A leucine stands at the start of a greasy helix on the target, a DUF1997 domain-containing protein from Acetobacter, with short strands and loops close by. Every structure here is computed, and the effect of each swap is inferred from a prediction rather than measured.

The target's sequence: MSFVSDSTKKSSSTVDQRSDRALLDKFMPTYDFAEKHSVEVESGADTVFTHAEQFRMRHDPAARFFLTLRFPSRKTVKSSGRSMFDFEDFTVLYSEPDKEIIRGLIVPSRVDSDSLGVCRYFSRGGGFPASSSYKLTFILSVHPISASKCILSTETRVKCNGLLALLLFSPYWLLIRAPSGLLRRRMLSLIKEASEQERKSQLPRNRSP

The starting minibinder: NMFYEYFMIYKSLYEKYPEYFKNPEFDNILTEEVKKVLKEKGKVSLEEFMKIAEEIIEELKNQGKFNF

The two are predicted to dock like this:
């Protein structure tokens, strides 16, 4: 078994990553797997956060393809509709407009997994709903550099409860690391492109290049 | 099948130490100790994982915290 946790690229701003780490430590201070990504965006924090909050994996054809292959049956993950697994299937743990949103997921989900019930598993020192389960949290955050430039960041953490969950999740993580990293970078790039396009349309001197 | 191989590791450990894995506290403590060793070593084979887990189980038995 290979057990690797790695940051795939150095961000140009270590301050942004320290802020994200402090917030995630409130919900999952220890973890078994992690993945981090960031990008610079030439747009204001409010615009970037709006696009980040509205982003859905189902609207990216690459994400649709990989998620369909990985989750053809969603027996262990709650789905809030008849669509593929997406961000609506997570519970919002914390949100601050124009700054950050933190989501959580417990697997396997329980039939009675309302948002309040899920949140208790992410409080400091929070437990697990079963002896063989895992929990996942991630942040999408915007870190302003100036009025017209910011860092868009994401970090995902996974923690397993019990040896069975660790043993089953480990080969899964090995299979999905590369495609997950690519999909995360695509997500940030799409949010960046949308945000920068919107900013260009709002510039007072040149609204139509 | 990679998932089958990983599951068989768990099954082998459970069959060797069934009274310990029935205890959720032991399972949690064992798993957290295993995680620490894995982070120190980085990559391990399934055979190495089995040895690490068995050594930690025997260590926990010798501490006397979990008398079954």
């Amino acid at each position: 078994m290979s057990f690797v946790s790695d940051s795939t690229k150095k961000s140009s701003s270590t301050v942004d990553q320290r802020s994200d780490r402090a917030l995630l430590d409130k919900f999952m201070p220890t973890y078994d797997f992690a993945e981090k990504h960031s990008v610079e965006v030439e747009s204001g924090a409010d615009t970037v956060f709006t696009h980040a909050e509205q982003f859905r994996m189902r609207h990216d054809p690459a994400a649709r393809f990989f998620l369909t292959l990985r989750f053809p049956s969603r027996k262990t993950v709650k789905s809030s509709g008849r669509s593929m697994f997406d961000f609506e299937d997570f519970t919002v743990l914390y949100s601050e407009p124009d700054k950050e949103i933190i989501r959580g997921l417990i697997v396997p989900s329980r039939v009675d997994s309302d948002s309040l019930g899920v949140c208790r598993y992410f409080s400091r020192g929070g437990g697990f709903p079963a002896s063989s389960s895992y929990k996942l949290t991630f942040i999408l955050s915007v870190h302003p550099i100036s009025a017209s430039k910011c860092i868009l960041s994401t970090e995902t953490r996974v923690k397993c409860n019990g040896l069975l969950a660790l043993l089953l999740f480990s080969p899964y993580w090995l299979l999905i690391r590369a495609p997950s990293g690519l999909l995360r970078r695509r997500m940030l790039s799409l949010i960046k492109e949308a945000s920068e396009q919107e900013r260009k349309s709002q510039l007072p001197r040149n609204r139509s290049p | 099948n990679m998932f089958y191989e990983y599951f068989m590791i768990y099954k082998s450990l459970y069959e060797k130490y069934p009274e310990y894995f029935k205890n959720p506290e032991f399972d949690n403590i064992l798993t957290e100790e295993v995680k620490k060793v894995l982070k120190e070593k980085g990559k391990v084979s399934l055979e190495e994982f089995m040895k690490i887990a068995e050594e930690i189980i025997e260590e926990l038995k010798n501490q006397g915290k979990f008398n079954f």

That leucine is the target's L163. In the starting model, the binder's three helices gather around it and its neighbors, while a short binder strand lies along the target's N-terminus. Each mutant carries one binder swap and is compared with the incumbent, the best design so far.

Y6, in the binder's first helix, rests against the target's M1, L167 and P171. Does the Y6→A mutant hold on more tightly? Seemingly not; its predicted grip loosens greatly, and it has no reliable placement on the target. Alanine probably leaves a hollow where the ring covered nonpolar surface.

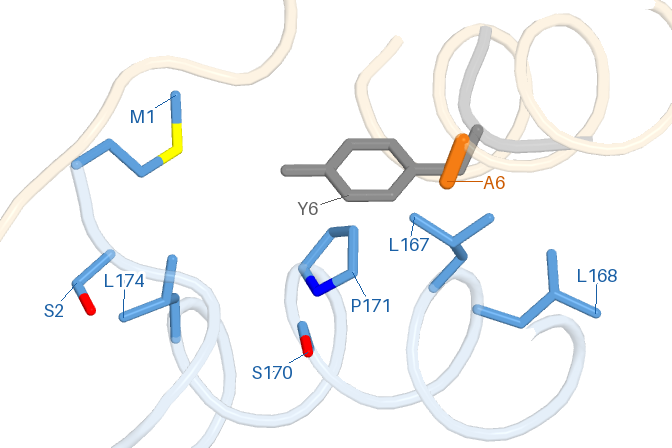
Y6→A near the target's M1, L167 and P171, with the old side chain gray, the new one orange and target residues blue. Only one of the repeated predictions is pictured each time, with dashes for its possible hydrogen bonds; only those that persist from model to model count as bonds in the text.

Consider D27→W, in the second helix, where the aspartate touches the target's G162 and hydrogen-bonds to the backbone of L163. Does it raise, lower or preserve predicted binding? It lowers it sharply, leaving the docking uncertain. Backbone NH groups at the start of a helix welcome an acceptor such as aspartate, a role tryptophan presumably cannot fill.

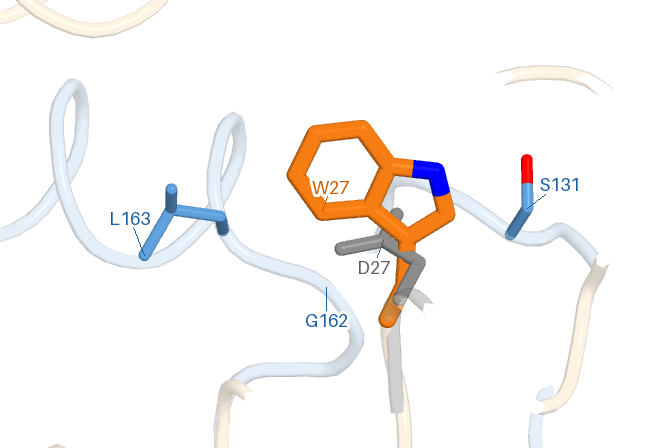
D27→W, overlaid on the earlier design's pose, beside the target's G162 and L163.

L30, also in the second helix, only grazes the target's L163. Does L30→F improve binding? No, predicted binding is much worse, and no dependable arrangement emerges. So light a contact explains little, though the ring may crowd the binder's own core.

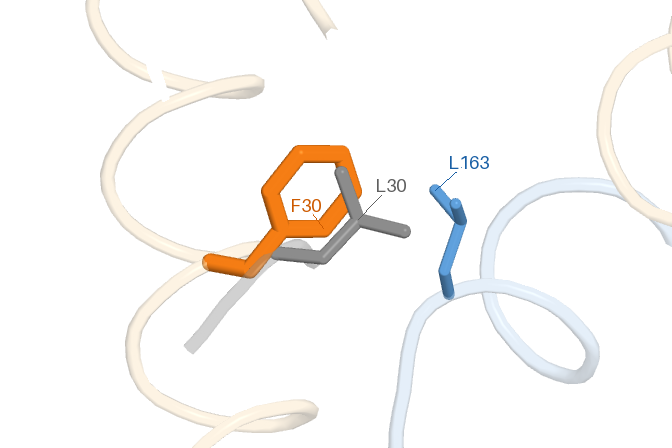
L30→F beside the target's L163.

Does the binder bind better with Y6→M, replacing the ring that meets the target's M1, L167 and P171? No, the prediction is about the same. Methionine keeps L167 and P171 and trades M1 for the target's F3, while the binder's M2, F7 and I9 lose contacts with L175, L164 and L167, respectively. Set beside alanine, this suggests that nonpolar bulk matters more here than an aromatic ring.

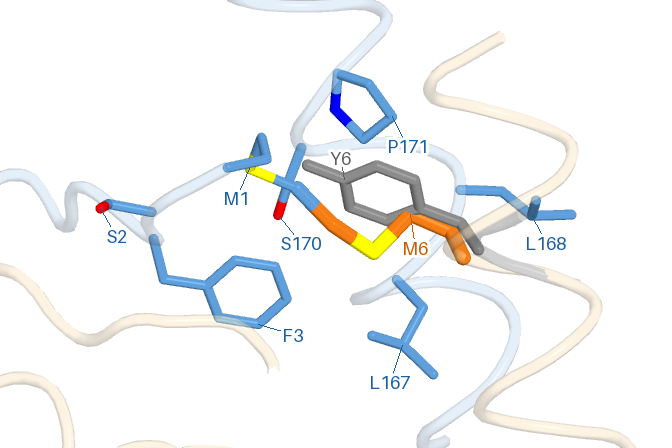
Y6→M among the target's M1, F3, L167 and P171.

T31, in the second helix, sits against the target's G162, L163 and L166 and hydrogen-bonds to the L163 backbone. Does the T31→W mutant hold on more tightly? Seemingly not; its modelled grip is far weaker, and its position is unresolved. Tryptophan lacks threonine's hydroxyl and is probably too large for so close an approach.

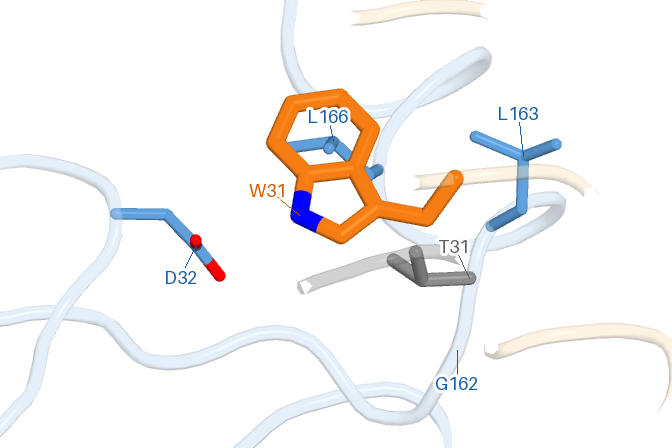
T31→W near the target's G162, L163 and L166.

Consider K43→Y, on the binder's strand, where lysine lies against the target's S2 and V4. Does it raise, lower or preserve binding? It preserves it, by the prediction. Tyrosine touches the target's M1 and S2 instead, so neither the positive charge nor the V4 contact appears essential.

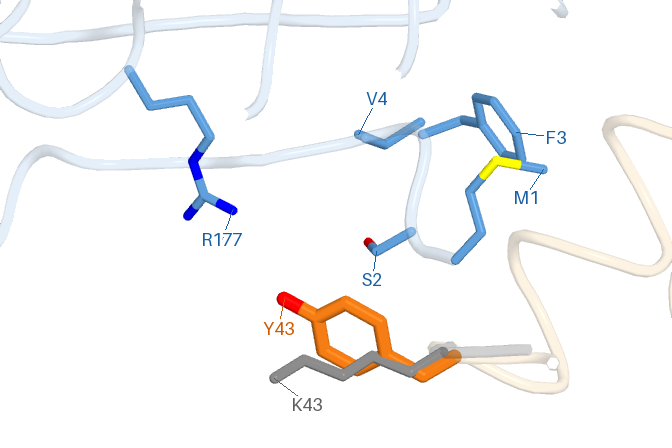
K43→Y alongside the target's M1, S2, F3 and V4.

V34, in the second helix, brushes the target's L166. Does V34→I improve binding? No, it is predicted to be roughly neutral. Isoleucine brushes L163 instead, and the binder's M2 loses the target's L175. The extra carbon seems to fit without burying much more surface.

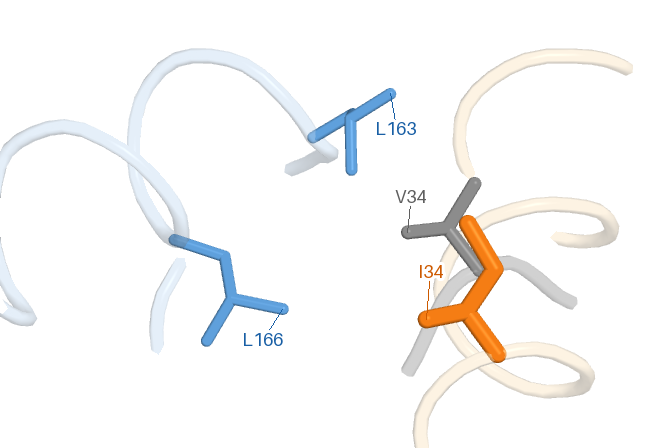
V34→I near the target's L163 and L166.

F49, in the third helix, leans on the target's L163 and L167. Does the binder bind better with F49→M? No, it is expected to bind far worse. Methionine keeps only L167 and the binder shifts, its M2 and F3 losing the target's L175 and its I9 losing L167. A broad, rigid ring may brace both leucines in a way a flexible chain cannot.

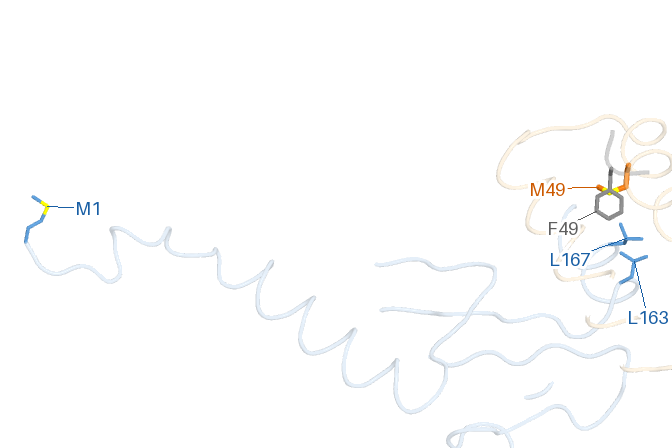
F49→M near the target's M1, L163 and L167.

F21, in a binder loop, also touches the target's L163. Does the F21→A mutant hold on more tightly? Seemingly yes; predicted binding improves, and this mutant becomes the incumbent. Alanine makes no lasting target contact, and the binder's D27 stops touching G162. The contacts do not explain the gain, though a smaller side chain might let the loop settle more easily.

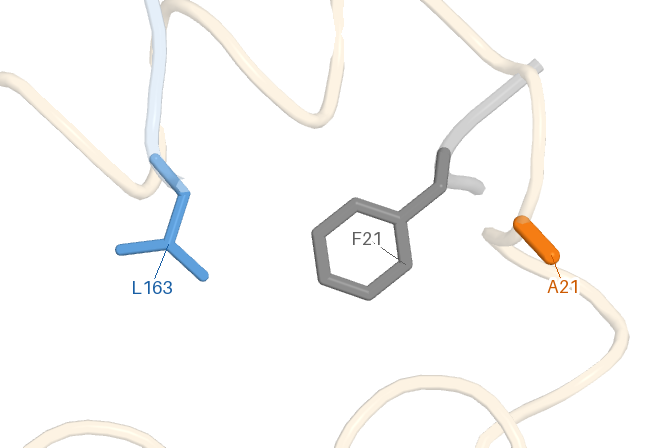
F21→A near the target's L163.

Consider V44→I, on the binder's strand, where valine touches the target's F3 and shares a backbone hydrogen bond with it. Does it raise, lower or preserve predicted binding? It lowers it greatly. The binder moves, and isoleucine has no stable target contact. The binder's L30 gains L163, but its F3, F7 and I9 lose the target's L175, L164 and L167. Isoleucine has the same backbone groups as valine, so side-chain fit is the likely trouble.

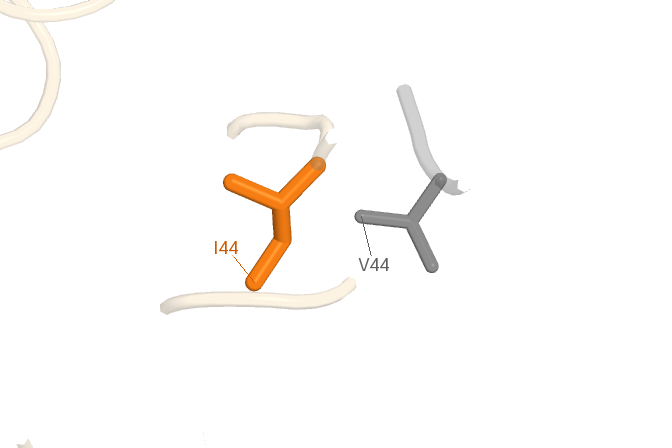
V44→I, with the old binder overlaid on the new pose and no target residue near enough to draw.

In the incumbent, D27 still hydrogen-bonds to the backbone of the target's L163. Does D27→V improve binding? No, the computed result is much worse, with no trustworthy docking. Valine is far smaller than tryptophan yet also fares badly, which points to the missing acceptor more than to bulk alone.

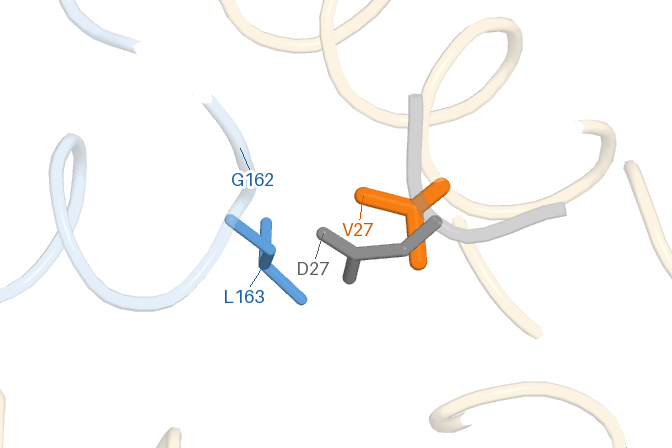
D27→V, overlaid on the earlier design's pose, beside the target's G162 and L163.

K35, in the second helix, forms a salt bridge with the target's D32 and a hydrogen bond to the C160 backbone. Does the binder bind better with K35→R? Yes, it is predicted to, and the swap joins F21→A in the incumbent. Arginine keeps both interactions and also touches the target's K159, despite their like charges. The binder's E32 gains a salt bridge to K159 and its Y6 reaches S170, while T31 loses L166. Arginine's broad, donor-rich tip may span the acid and the backbone more comfortably.

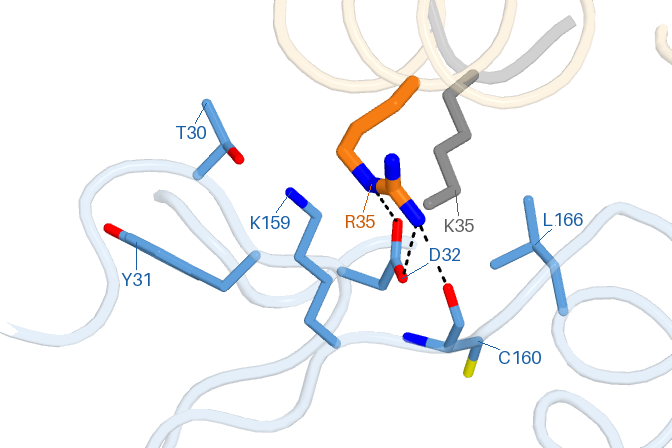
K35→R near the target's D32, K159 and C160.

K43 now touches only V4 on the target. Does the charge-reversed K43→E mutant hold on more tightly? Seemingly not; its predicted grip stays similar. Glutamate touches the target's S2 instead. With lysine, tyrosine and glutamate all tolerated, this side chain probably contributes little.

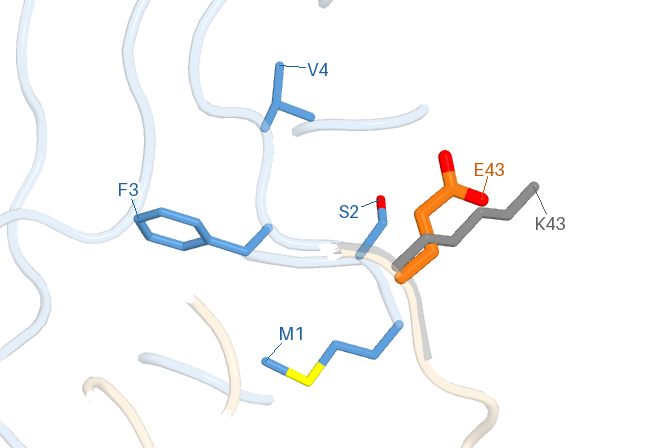
K43→E alongside the target's S2 and V4.

Consider R35→Y, replacing the arginine that pairs with the target's D32, touches K159 and bonds to the C160 backbone. Does it raise, lower or preserve predicted binding? It lowers it steeply, and the binder finds no clear seat. Tyrosine cannot form the salt bridge that lysine and arginine share, so a positive charge on a long arm seems important.

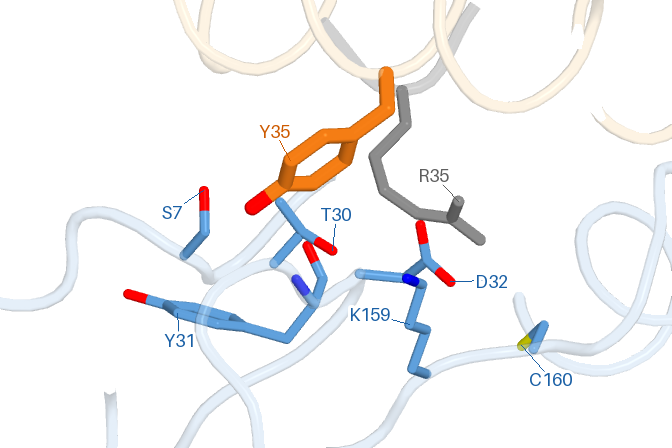
R35→Y, overlaid on the earlier design's pose, near the target's D32, K159 and C160.

Does V44→A improve binding by shrinking the valine that touches and pairs backbones with the target's F3? No, modelled binding is far worse. The binder shifts, and alanine keeps no consistent target contact. The binder's M2 gains the target's L174, and L30 and V34 gain L163, but Y6, F7 and I9 lose M1, L164 and L167. With both a larger and a smaller residue faring poorly, valine's size and taste for strands seem closely matched to this spot.

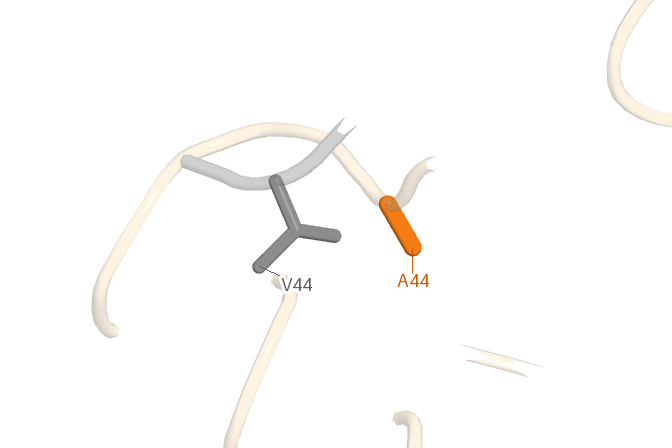
V44→A, with the old binder overlaid on the new pose and no target residue near enough to draw.

The incumbent's Y6 touches the target's M1, F3, L167, S170 and P171 and hydrogen-bonds to the S2 backbone. Does the binder bind better with Y6→A in this setting? No, predicted binding is again far worse. Alanine retains only L167, and the binder's K43 picks up S2. The carried swaps apparently cannot make up for the lost bulk.

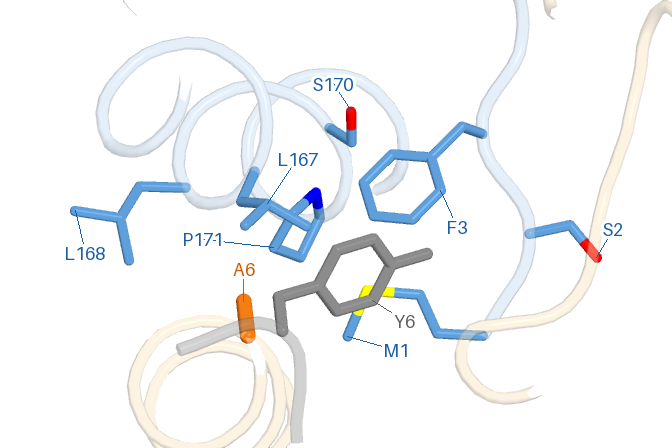
Y6→A among the target's M1, S2, F3, L167, S170 and P171.

Does the D27→S mutant, with a hydroxyl replacing the carboxylate that bonds to the target's L163 backbone, hold on more tightly? Seemingly not; its predicted grip loosens, though less drastically than with tryptophan or valine. Serine makes no persistent target contact and the binder slides. Its L30 and V34 gain L163, and V34 also gains L166, while Y6 loses M1 and S170 and F7 loses L164. A small polar residue may be less disruptive, yet lack aspartate's reach and charge.

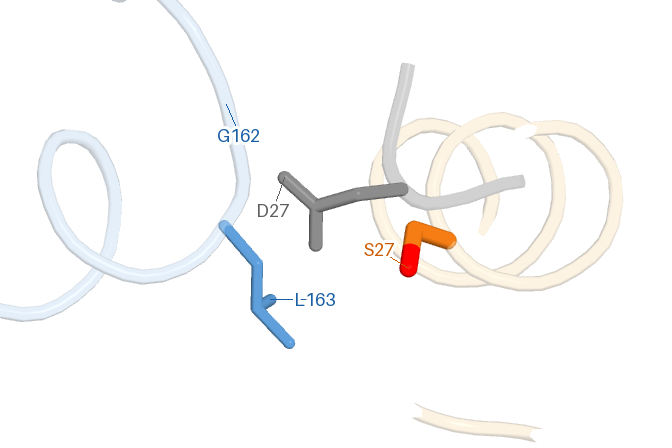
D27→S beside the target's G162 and L163.

The best design overall is F21→A + K35→R, which has a confidently modelled interface and is predicted to bind far better than the start.

Its sequence: NMFYEYFMIYKSLYEKYPEYAKNPEFDNILTEEVRKVLKEKGKVSLEEFMKIAEEIIEELKNQGKFNF

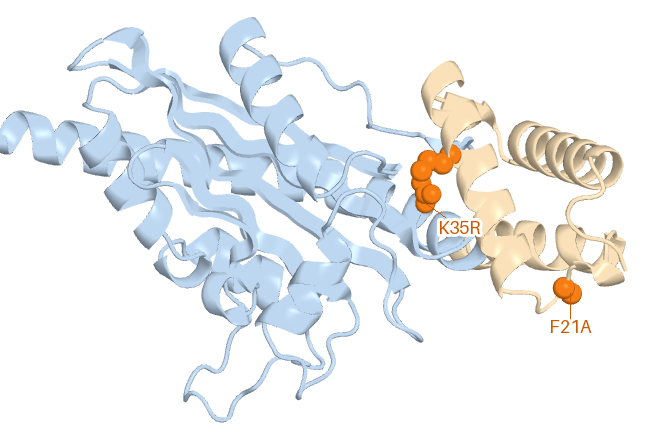
The whole final complex, with the target pale blue, the binder pale orange and the side chains changed from the start as orange spheres.

So what does this target want from a binder? The predictions favor nonpolar cover for its L163, L164, L167 and P171, supplied by a bulky residue at binder position 6, tyrosine or methionine, and by phenylalanine at 49. The binder's M2, F3, F7, I9 and Y10 complete that cover, though no mutant tests them. They also favor precise anchors around the patch: aspartate at 27 and threonine at 31 for the target's L163 backbone, a positive residue at 35, preferably arginine, for its D32 and C160, and valine at 44 for pairing with its F3.

Binder position 43 is forgiving, 34 accepts isoleucine, and 21 does better with alanine than phenylalanine. The predictions argue against hollowing out position 6, putting large rings at 27, 30, 31 or 35, giving up the aspartate at 27, trading the ring at 49 for methionine, or resizing the valine at 44.